Designing a nanobody against a ureidoglycine aminohydrolase cupin domain

The target was an (S)-ureidoglycine aminohydrolase cupin domain-containing protein from Pseudomonadota, with this sequence: MSQIKIEHNPSEERLQELGVSGWEIWEKEVSKFPIDFDETECAYVLDGEILVTPAGGEPVRILPGDLVVFPAGLDSQWEVVKPLRKHYSYDFPDGI

The starting nanobody, numbered sequentially along its chain, was: QVQLVESGGGLVQAGDSLRVSCAGSGFFSSLRLVGWFRQAPGKEREFVASIRRSGITNYADSVRGRFTISRDNAESMMYLQMNSLKPEDTAVYYCAAAPLYTSLYDNPEIYDYWGQGTQVTVSS

A model of the two together, with the target as the first chain:
């Protein structure tokens, strides 16, 4: 089942094991746009707030401290509610 | 940070071919969508072509069949091969990139990184 997965406030040890600090950072101002994922992305939100609505689904709110998996094949609408700063990776360890 | 630098522009005659290049620095592999826009004097910046890291391409109707976009992720390069050039293709060509997959490939506001442009001039 291709759903957005959220782990709220993972431990620092877990983030270190995943290598999150080495992932790229993306920042985005308040805006709305679609994202249709060709690849699975894992992200860790440092600051901001987004609402991500899967096609045919309900909005999912994502906040600082969330470790999130956006599965390949997901078509979504994003609303950046507060300016976003997140780590992201398309090459992350299994087990998330 | 990502920096984009265009090259390969110049003066050519109608009917000629020209290849412009975009060199990416930093995290080019994170750029899931890259593309070309162009701006002629007195006109708004317009979409030319885009390519996703997955290989999916899109073209403006005015260039379809004449222009080919490609990318080389290993070398952090994107290219635009422009064949059968017309005077109407005269413009500054900008490469642009975003670290996301989106259907808004032709909306310049979705792109986070931009080059400074390279001039292409097609004389009749």
């Amino acid at each position: 089942m291709s759903q957005i997965k959220i782990e709220h406030n993972p431990s620092e040890e877990r983030l270190q094991e995943l290598g999150v600090s080495g992932w790229e950072i993306w920042e985005k101002e308040v805006s709305k746009f679609p994202i249709d994922f060709d690849e699975t992305e894992c992200a860790y939100v440092l600051d901001g707030e987004i609402l991500v609505t899967p096609a045919g689904g309900e909005p999912v709110r994502i906040l600082p401290g969330d470790l999130v998996v956006f599965p390949a094949g997901l078509d979504s609408q994003w609303e950046v509610v507060k300016p976003l700063r997140k780590h992201y990776s398309y090459d992350f360890p299994d087990g998330i | 940070q990502v920096q984009l630098v265009e090259s390969g522009g110049g003066l050519v005659q109608a009917g000629d071919s020209l290849r412009v290049s975009c060199a990416g620095s930093g995290f080019f592999s994170s750029l899931r969508l890259v593309g070309w826009f162009r701006q002629a004097p007195g006109k708004e910046r317009e979409f030319v072509a885009s390519i996703r890291r997955s290989g999916i391409t899109n073209y403006a109707d005015s260039v379809r069949g004449r222009f080919t976009i490609s990318r080389d992720n290993a070398e952090s390069m994107m290219y635009l091969q422009m064949n059968s050039l017309k005077p109407e293709d005269t413009a500054v060509y900008y490469c642009a990139a975003a670290p996301l997959y989106t259907s808004l490939y032709d909306n310049p506001e979705i792109y986070d990184y931009w080059g400074q442009g390279t001039q292409v001039t097609v004389s009749s």

Every structure, and every effect of a sequence change, was computed rather than measured.

We began with D to I at position 112, in the nanobody's CDR3, and the predicted call was a sharp reduction in binding. The aspartate had only grazed the target's W26 and K28, and with isoleucine the complex could not be modelled reliably. An acid may suit the neighbourhood of that lysine better than a hydrocarbon does, though such faint contacts hardly explained the size of the loss.

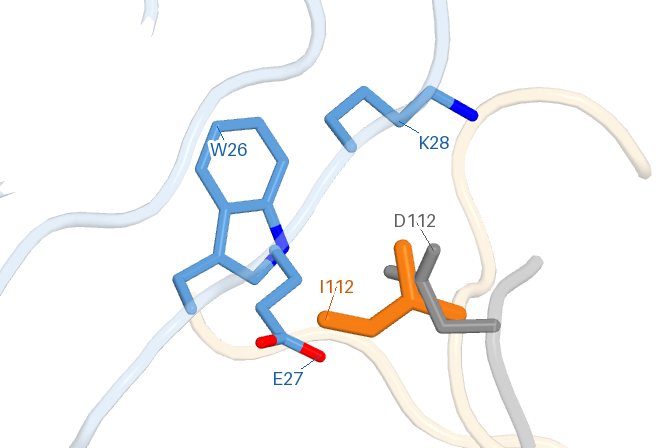
D to I at position 112 near W26, E27 and K28, with the old side chain gray, the new one orange and target residues blue. The close-ups each come from a single predicted structure, whose polar contacts are dashed; a bond that most other predictions lack is treated as absent in the text.

The next mutant combined S to Y at position 30, P to M at 99 and Y to H at 101. In silico, affinity fell steeply, and the nanobody's placement became uncertain. S30, in CDR1, had been marginal, but in CDR3, P99 had rested against the target's W26 and Y88. Y101 had paired backbones with the target's D36, lain along F37, D38 and E39, and hydrogen bonded to E39. Disturbing either CDR3 residue could have been costly.

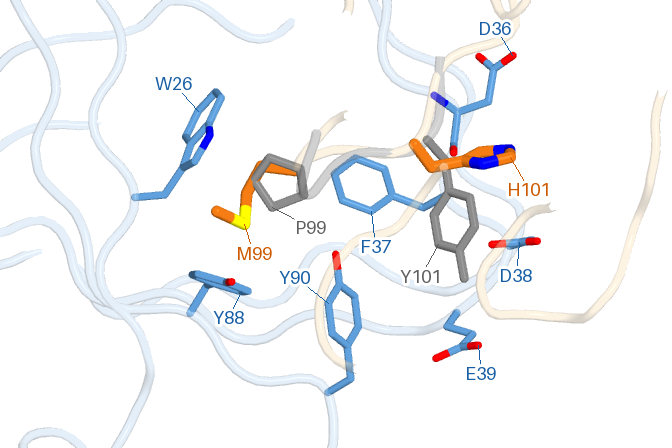
Y to H at position 101 and P to M at 99, with the target's W26, D36 to E39, Y88 and Y90.

With T to S at position 57, P to D at 99, L to P at 100 and L to F at 104, predicted engagement faded badly. No dependable arrangement emerged. T57, in CDR2, had made no lasting contact, whereas P99 and L100 had covered the target's W26, and L104 had touched F33 and P34. A charge beside aromatic rings, or a proline constraining the loop in a new place, might have spoiled this nonpolar fit.

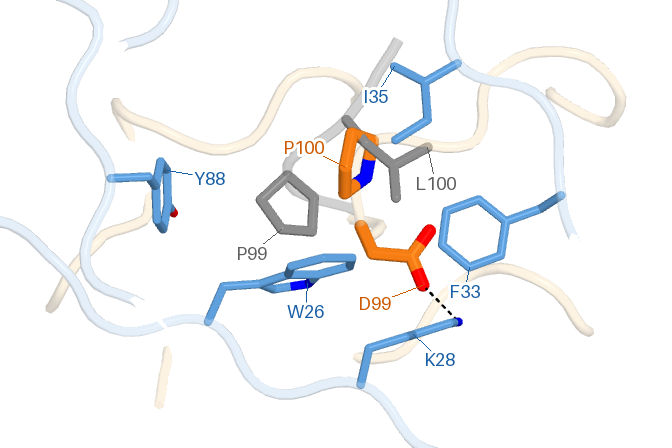
P to D at position 99 and L to P at 100, with the target's W26, F33, I35 and Y88.

Then came R to S at position 52, R to K at 53 and Y to E at 101. Predicted affinity went far down, without a credible bound structure. In CDR2, R52 had formed salt bridges with the target's D36 and D38, while R53 had just brushed E39. Removing a positive charge and adding a negative one plausibly worked against this acidic stretch.

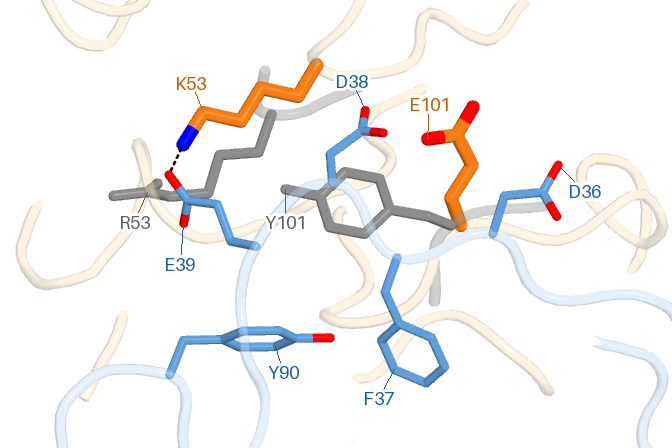
Y to E at position 101 and R to K at 53, with the target's D36 to E39 and Y90.

The modelled affinity conferred by D to N at position 112 trailed that of the parent sequence, still the starting design, by a wide margin. Here too the binding position was unresolved. Asparagine keeps roughly the shape of aspartate but lacks its charge, which suggested that the charge mattered, even with so little contact to the target's W26 and K28.

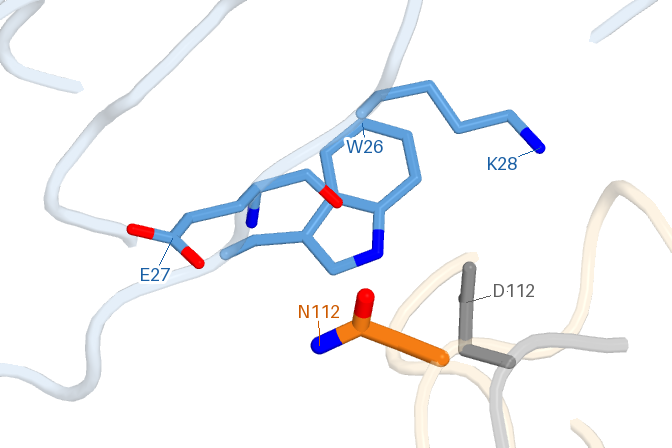
D to N at position 112, with the target's W26, E27 and K28.

Against the target, R to P at position 32, in CDR1, made for a better predicted binder. Proline gave up the arginine's salt bridge to the target's E39 but stayed against Y90. The nanobody's R53 took over that bridge, while its L100 reached the target's F33 and its Y101 reached Y90. The benefit may have come from these neighbours settling in. This mutant became the parent sequence.

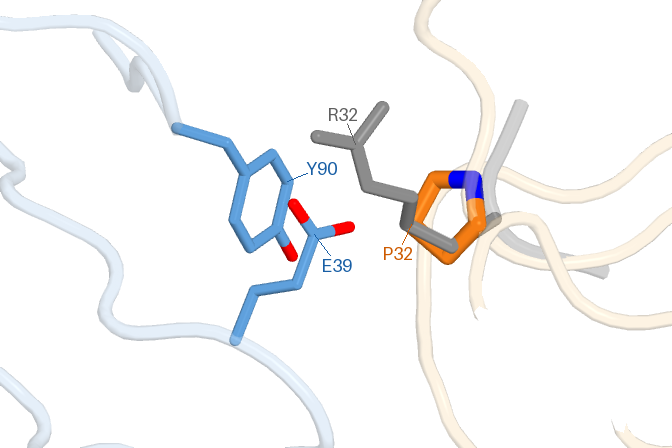
R to P at position 32, with the target's E39 and Y90.

We next looked at S to N at position 30, R to K at 53 and L to E at 104, and the predicted call was enhanced binding. N30 made no persistent contact, K53 preserved the salt bridge to the target's E39, and E104 lay against P34 as leucine had. The nanobody's E109 gained a backbone hydrogen bond to the target's K28, while its S54 lost hold of D38. These shifts did not clearly explain the gain, but all three replacements were carried forward.

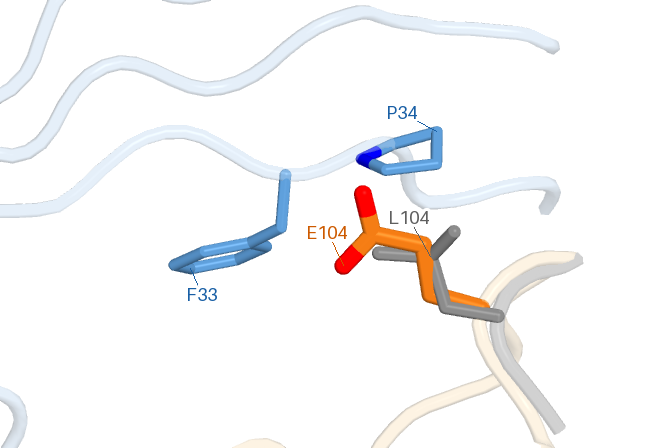
L to E at position 104, with the target's F33 and P34.

In silico, P to R at position 32, R to S at 52 and E to D at 109 together lowered affinity greatly. R32 bridged to the target's D38 and E39, D109 kept the backbone bond to K28, and D112 gained a salt bridge there. However, S52 let go of D36 and D38, L100 left F33, and Y101 drew away from F37 and D38. The new charge pairs apparently did not make up for these losses.

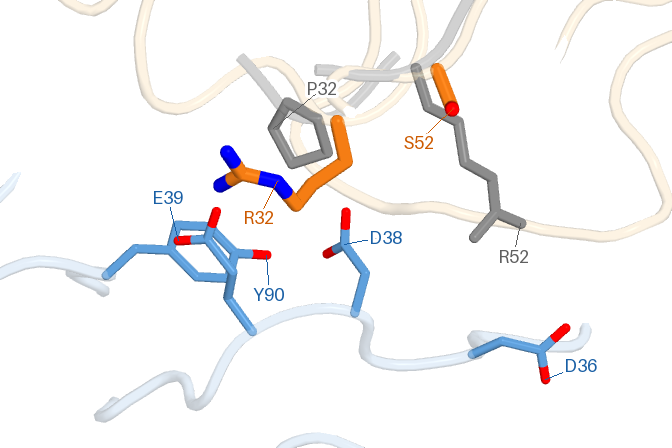
P to R at position 32 and R to S at 52, with the target's D36, D38, E39 and Y90.

With D to R at position 112, modelled engagement weakened dramatically. In the parent sequence, the aspartate now hydrogen bonded to the target's W26, whereas arginine found no stable partner. Repulsion from the nearby K28 was possible, and a need for negative charge would also account for the isoleucine and asparagine results.

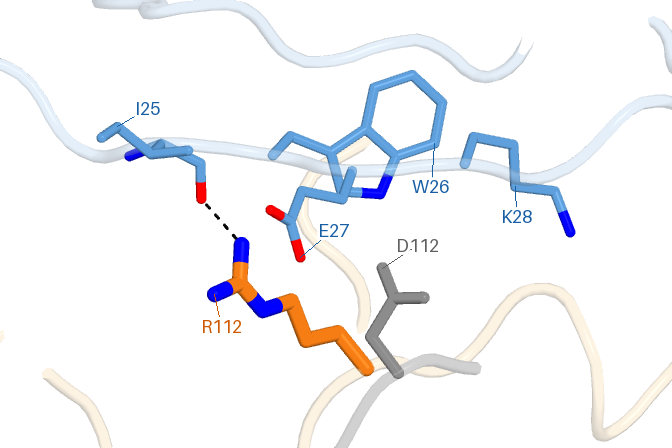
D to R at position 112, with the target's I25 to K28.

For Y to Q at position 101, T to E at 102 and S to N at 103, predicted affinity dropped heavily, and the docking was unreliable. Y101 had spanned the target's D36 to E39 and Y90, T102 had hydrogen bonded to the backbone of P34, and S103 had been peripheral. Glutamine lacks a broad ring, and glutamate cannot donate a hydrogen bond as threonine does, so either might have loosened the loop.

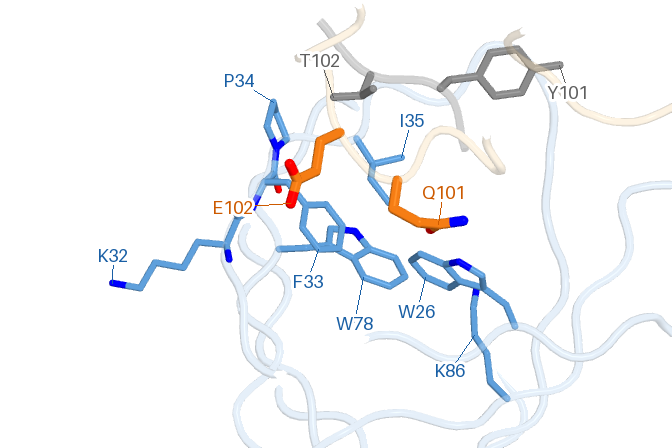
Y to Q at position 101 and T to E at 102, overlaid on the earlier design's pose, with the target's W26, F33, P34 and I35.

The predicted affinity conferred by F to K at position 27, P to F at 99, T to K at 102 and E to D at 104 fell well short of the parent sequence's. No trustworthy complex was obtained. In CDR1, F27 had leaned on the target's E24. P99 had sat against W26 and Y88 with a backbone bond to Y90, and T102 and E104 had both met P34. Larger side chains at 99 and 102 may have crowded these close approaches.

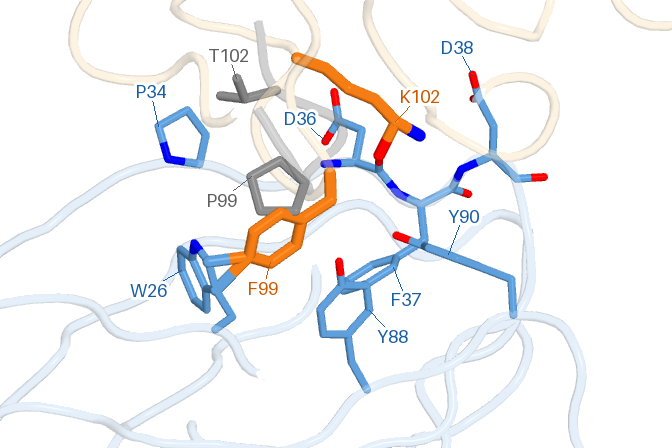
P to F at position 99 and T to K at 102, with the target's W26, P34, D36 to D38, Y88 and Y90.

Together, P to K at position 32, K to Q at 53 and I to V at 110 made for a much worse predicted binder. K32 bridged to the target's E39, which Q53 now scarcely reached, and D112 gained a salt bridge to K28. The shorter V110 only skimmed F33, L100 lost that ring, and R52 and Y101 fitted less closely against D38 and E39, respectively. Again, new charge pairs seemed poor compensation for looser packing.

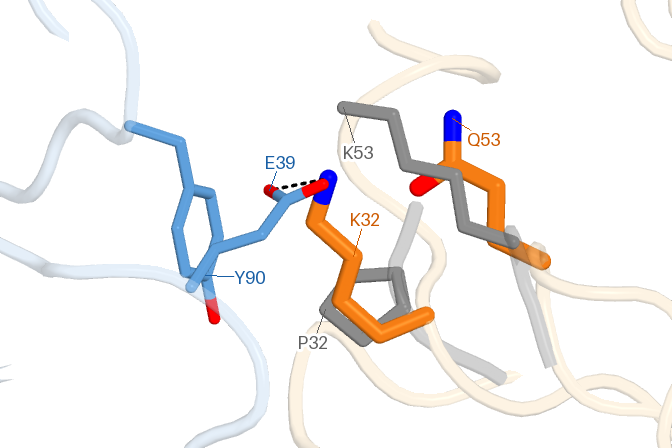
P to K at position 32 and K to Q at 53, with the target's E39 and Y90.

Another mutant carried R to I at position 52, Y to D at 101, E to L at 109 and D to S at 112. The predicted call was severely reduced binding, with no settled orientation. It removed the arginine paired with the target's D36 and D38, put an acid beside them, and stripped both acids near K28. The charges probably suited neither region.

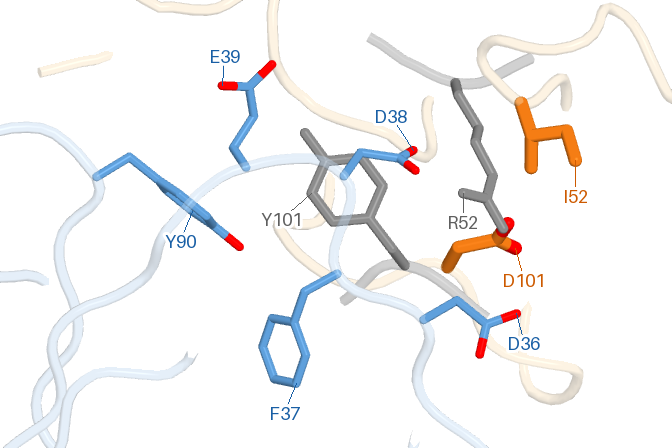
Y to D at position 101 and R to I at 52, with the target's D36 to E39 and Y90.

In silico, R to Y at position 52, P to V at 99 and Y to F at 101 cut affinity drastically. The interface could not be placed with any certainty. Phenylalanine kept the ring at 101 but had no hydroxyl to offer the target's E39. Since the salt bridges from 52 and the proline beside W26 and Y88 went too, we could not blame the hydroxyl alone.

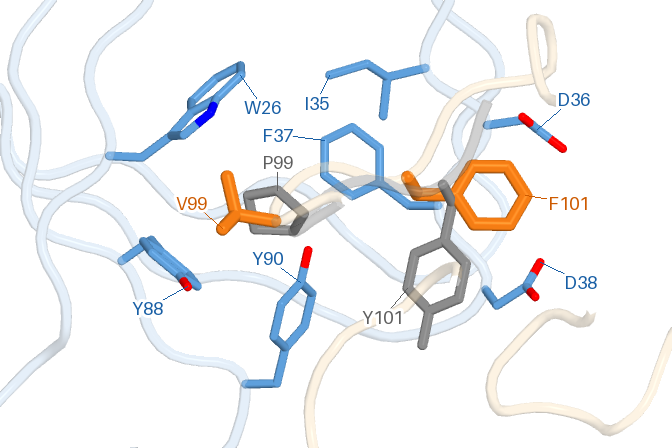
Y to F at position 101 and P to V at 99, overlaid on the earlier design's pose, with the target's W26, D36 to D38, Y88 and Y90.

With Y to R at position 101, T to V at 102 and I to D at 110, predicted engagement declined steeply, leaving no convincing complex. Arginine might have complemented the target's acids. However, valine lacked the hydroxyl for bonding to the backbone of P34, and aspartate put a charge where isoleucine had covered F33, both plausible penalties.

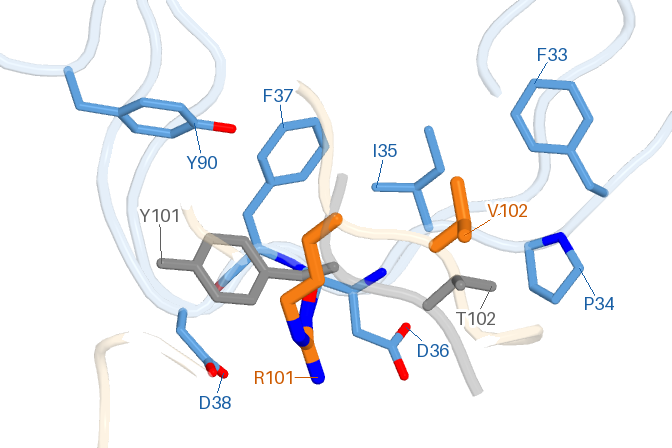
Y to R at position 101 and T to V at 102, with the target's F33 to D38 and Y90.

For L to G at position 100, Y to H at 101, E to Y at 109 and I to Y at 110, predicted affinity went a long way down. The bound geometry was doubtful. L100 had filled the space among the target's W26, F33 and I35, which glycine could not do. The smaller ring at 101, or the new tyrosines near K28 and F33, could also have contributed.

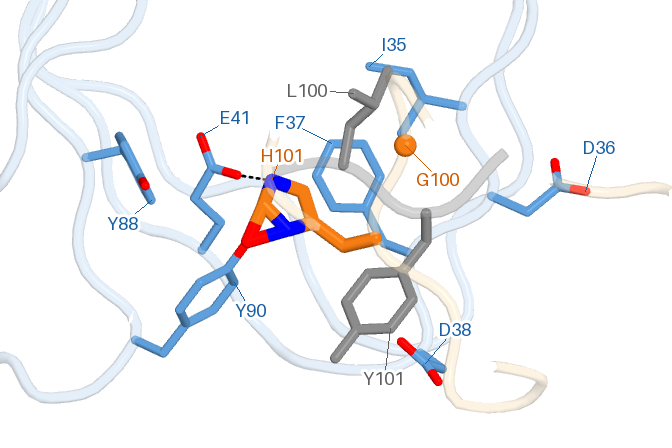
Y to H at position 101 and L to G at 100, with the target's I35 to D38, Y88 and Y90.

The modelled affinity conferred by P to R at position 32, R to S at 52, L to F at 100 and I to L at 110 exceeded that of the parent sequence. R32 bridged to the target's D38 and E39 as S52 withdrew. F100 lay against W26, F33 and I35, and L110 held F33. N30 reached Y88, and D112 added packing against W26 and a salt bridge to K28, although Y101 lost contact with F37 and D38 and its hydrogen bond to E39.

The same replacements at 32 and 52 had fared badly alongside D109, when position 100 slipped off the target's F33. Preserving that nonpolar contact may have made the difference, though no single replacement could take the credit. This mutant became the parent sequence.

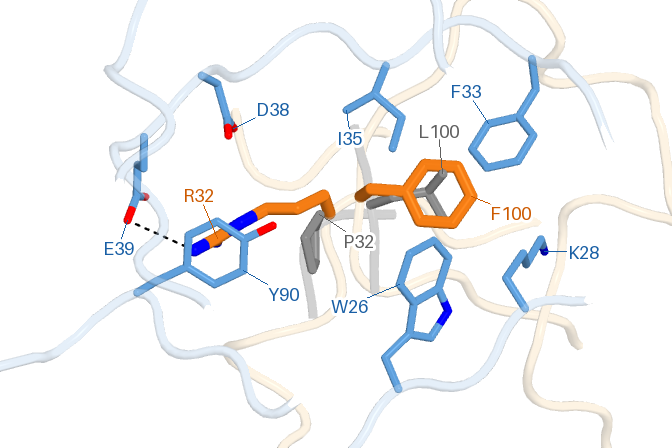
L to F at position 100 and P to R at 32, with the target's W26, F33, I35, D38, E39 and Y90.

On its own, L to A at position 110 made for a far worse predicted binder. Alanine no longer reached the target's F33, and E109 regaining its backbone bond to K28 did not compensate. This supported the inference that position 110 needed enough nonpolar bulk to cover that ring.

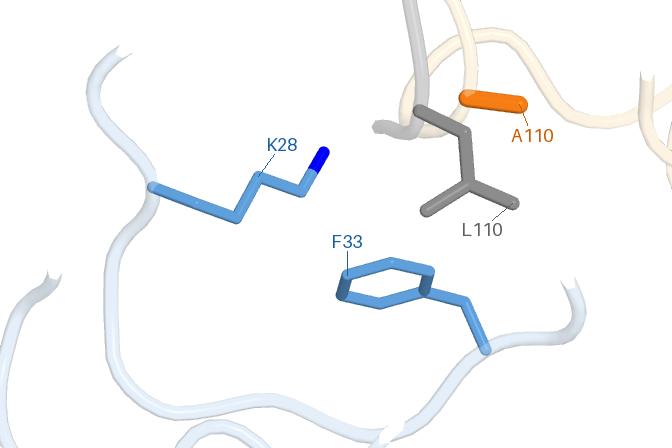
L to A at position 110, with the target's K28 and F33.

The best design therefore kept L110. It differed from the start by N30, S52, K53, F100, E104 and L110, had a confidently modelled interface, and was predicted to bind far better. Its sequence was: QVQLVESGGGLVQAGDSLRVSCAGSGFFSNLRLVGWFRQAPGKEREFVASISKSGITNYADSVRGRFTISRDNAESMMYLQMNSLKPEDTAVYYCAAAPFYTSEYDNPELYDYWGQGTQVTVSS

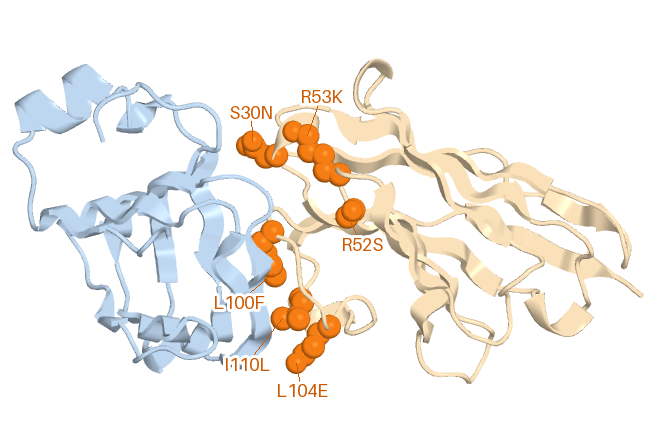
The final complex, with the target pale blue, the nanobody pale orange and side chains that differ from the start as orange spheres.

Overall, the predictions favored a nonpolar CDR3 core: proline at 99 against the target's W26 and Y88, phenylalanine or leucine at 100 among W26, F33 and I35, and leucine or isoleucine at 110 on F33. Beside it, Y101 paired backbones with the target's D36, and T102 bonded to the backbone of P34. Every mutant altering 99, 101 or 102 fared poorly, though none tested those positions alone.

Around that core, the predictions favored complementary charges: aspartate at 112 by the target's W26 and K28, and basic residues facing its acidic stretch from D36 to E39. Those could be distributed in different ways, with R32 and K53 serving in the best design. The changes to avoid were replacing the aspartate at 112, shrinking the side chain at 110 and, more tentatively, putting an acid at 101 or trading contact with the target's F33 for extra salt bridges.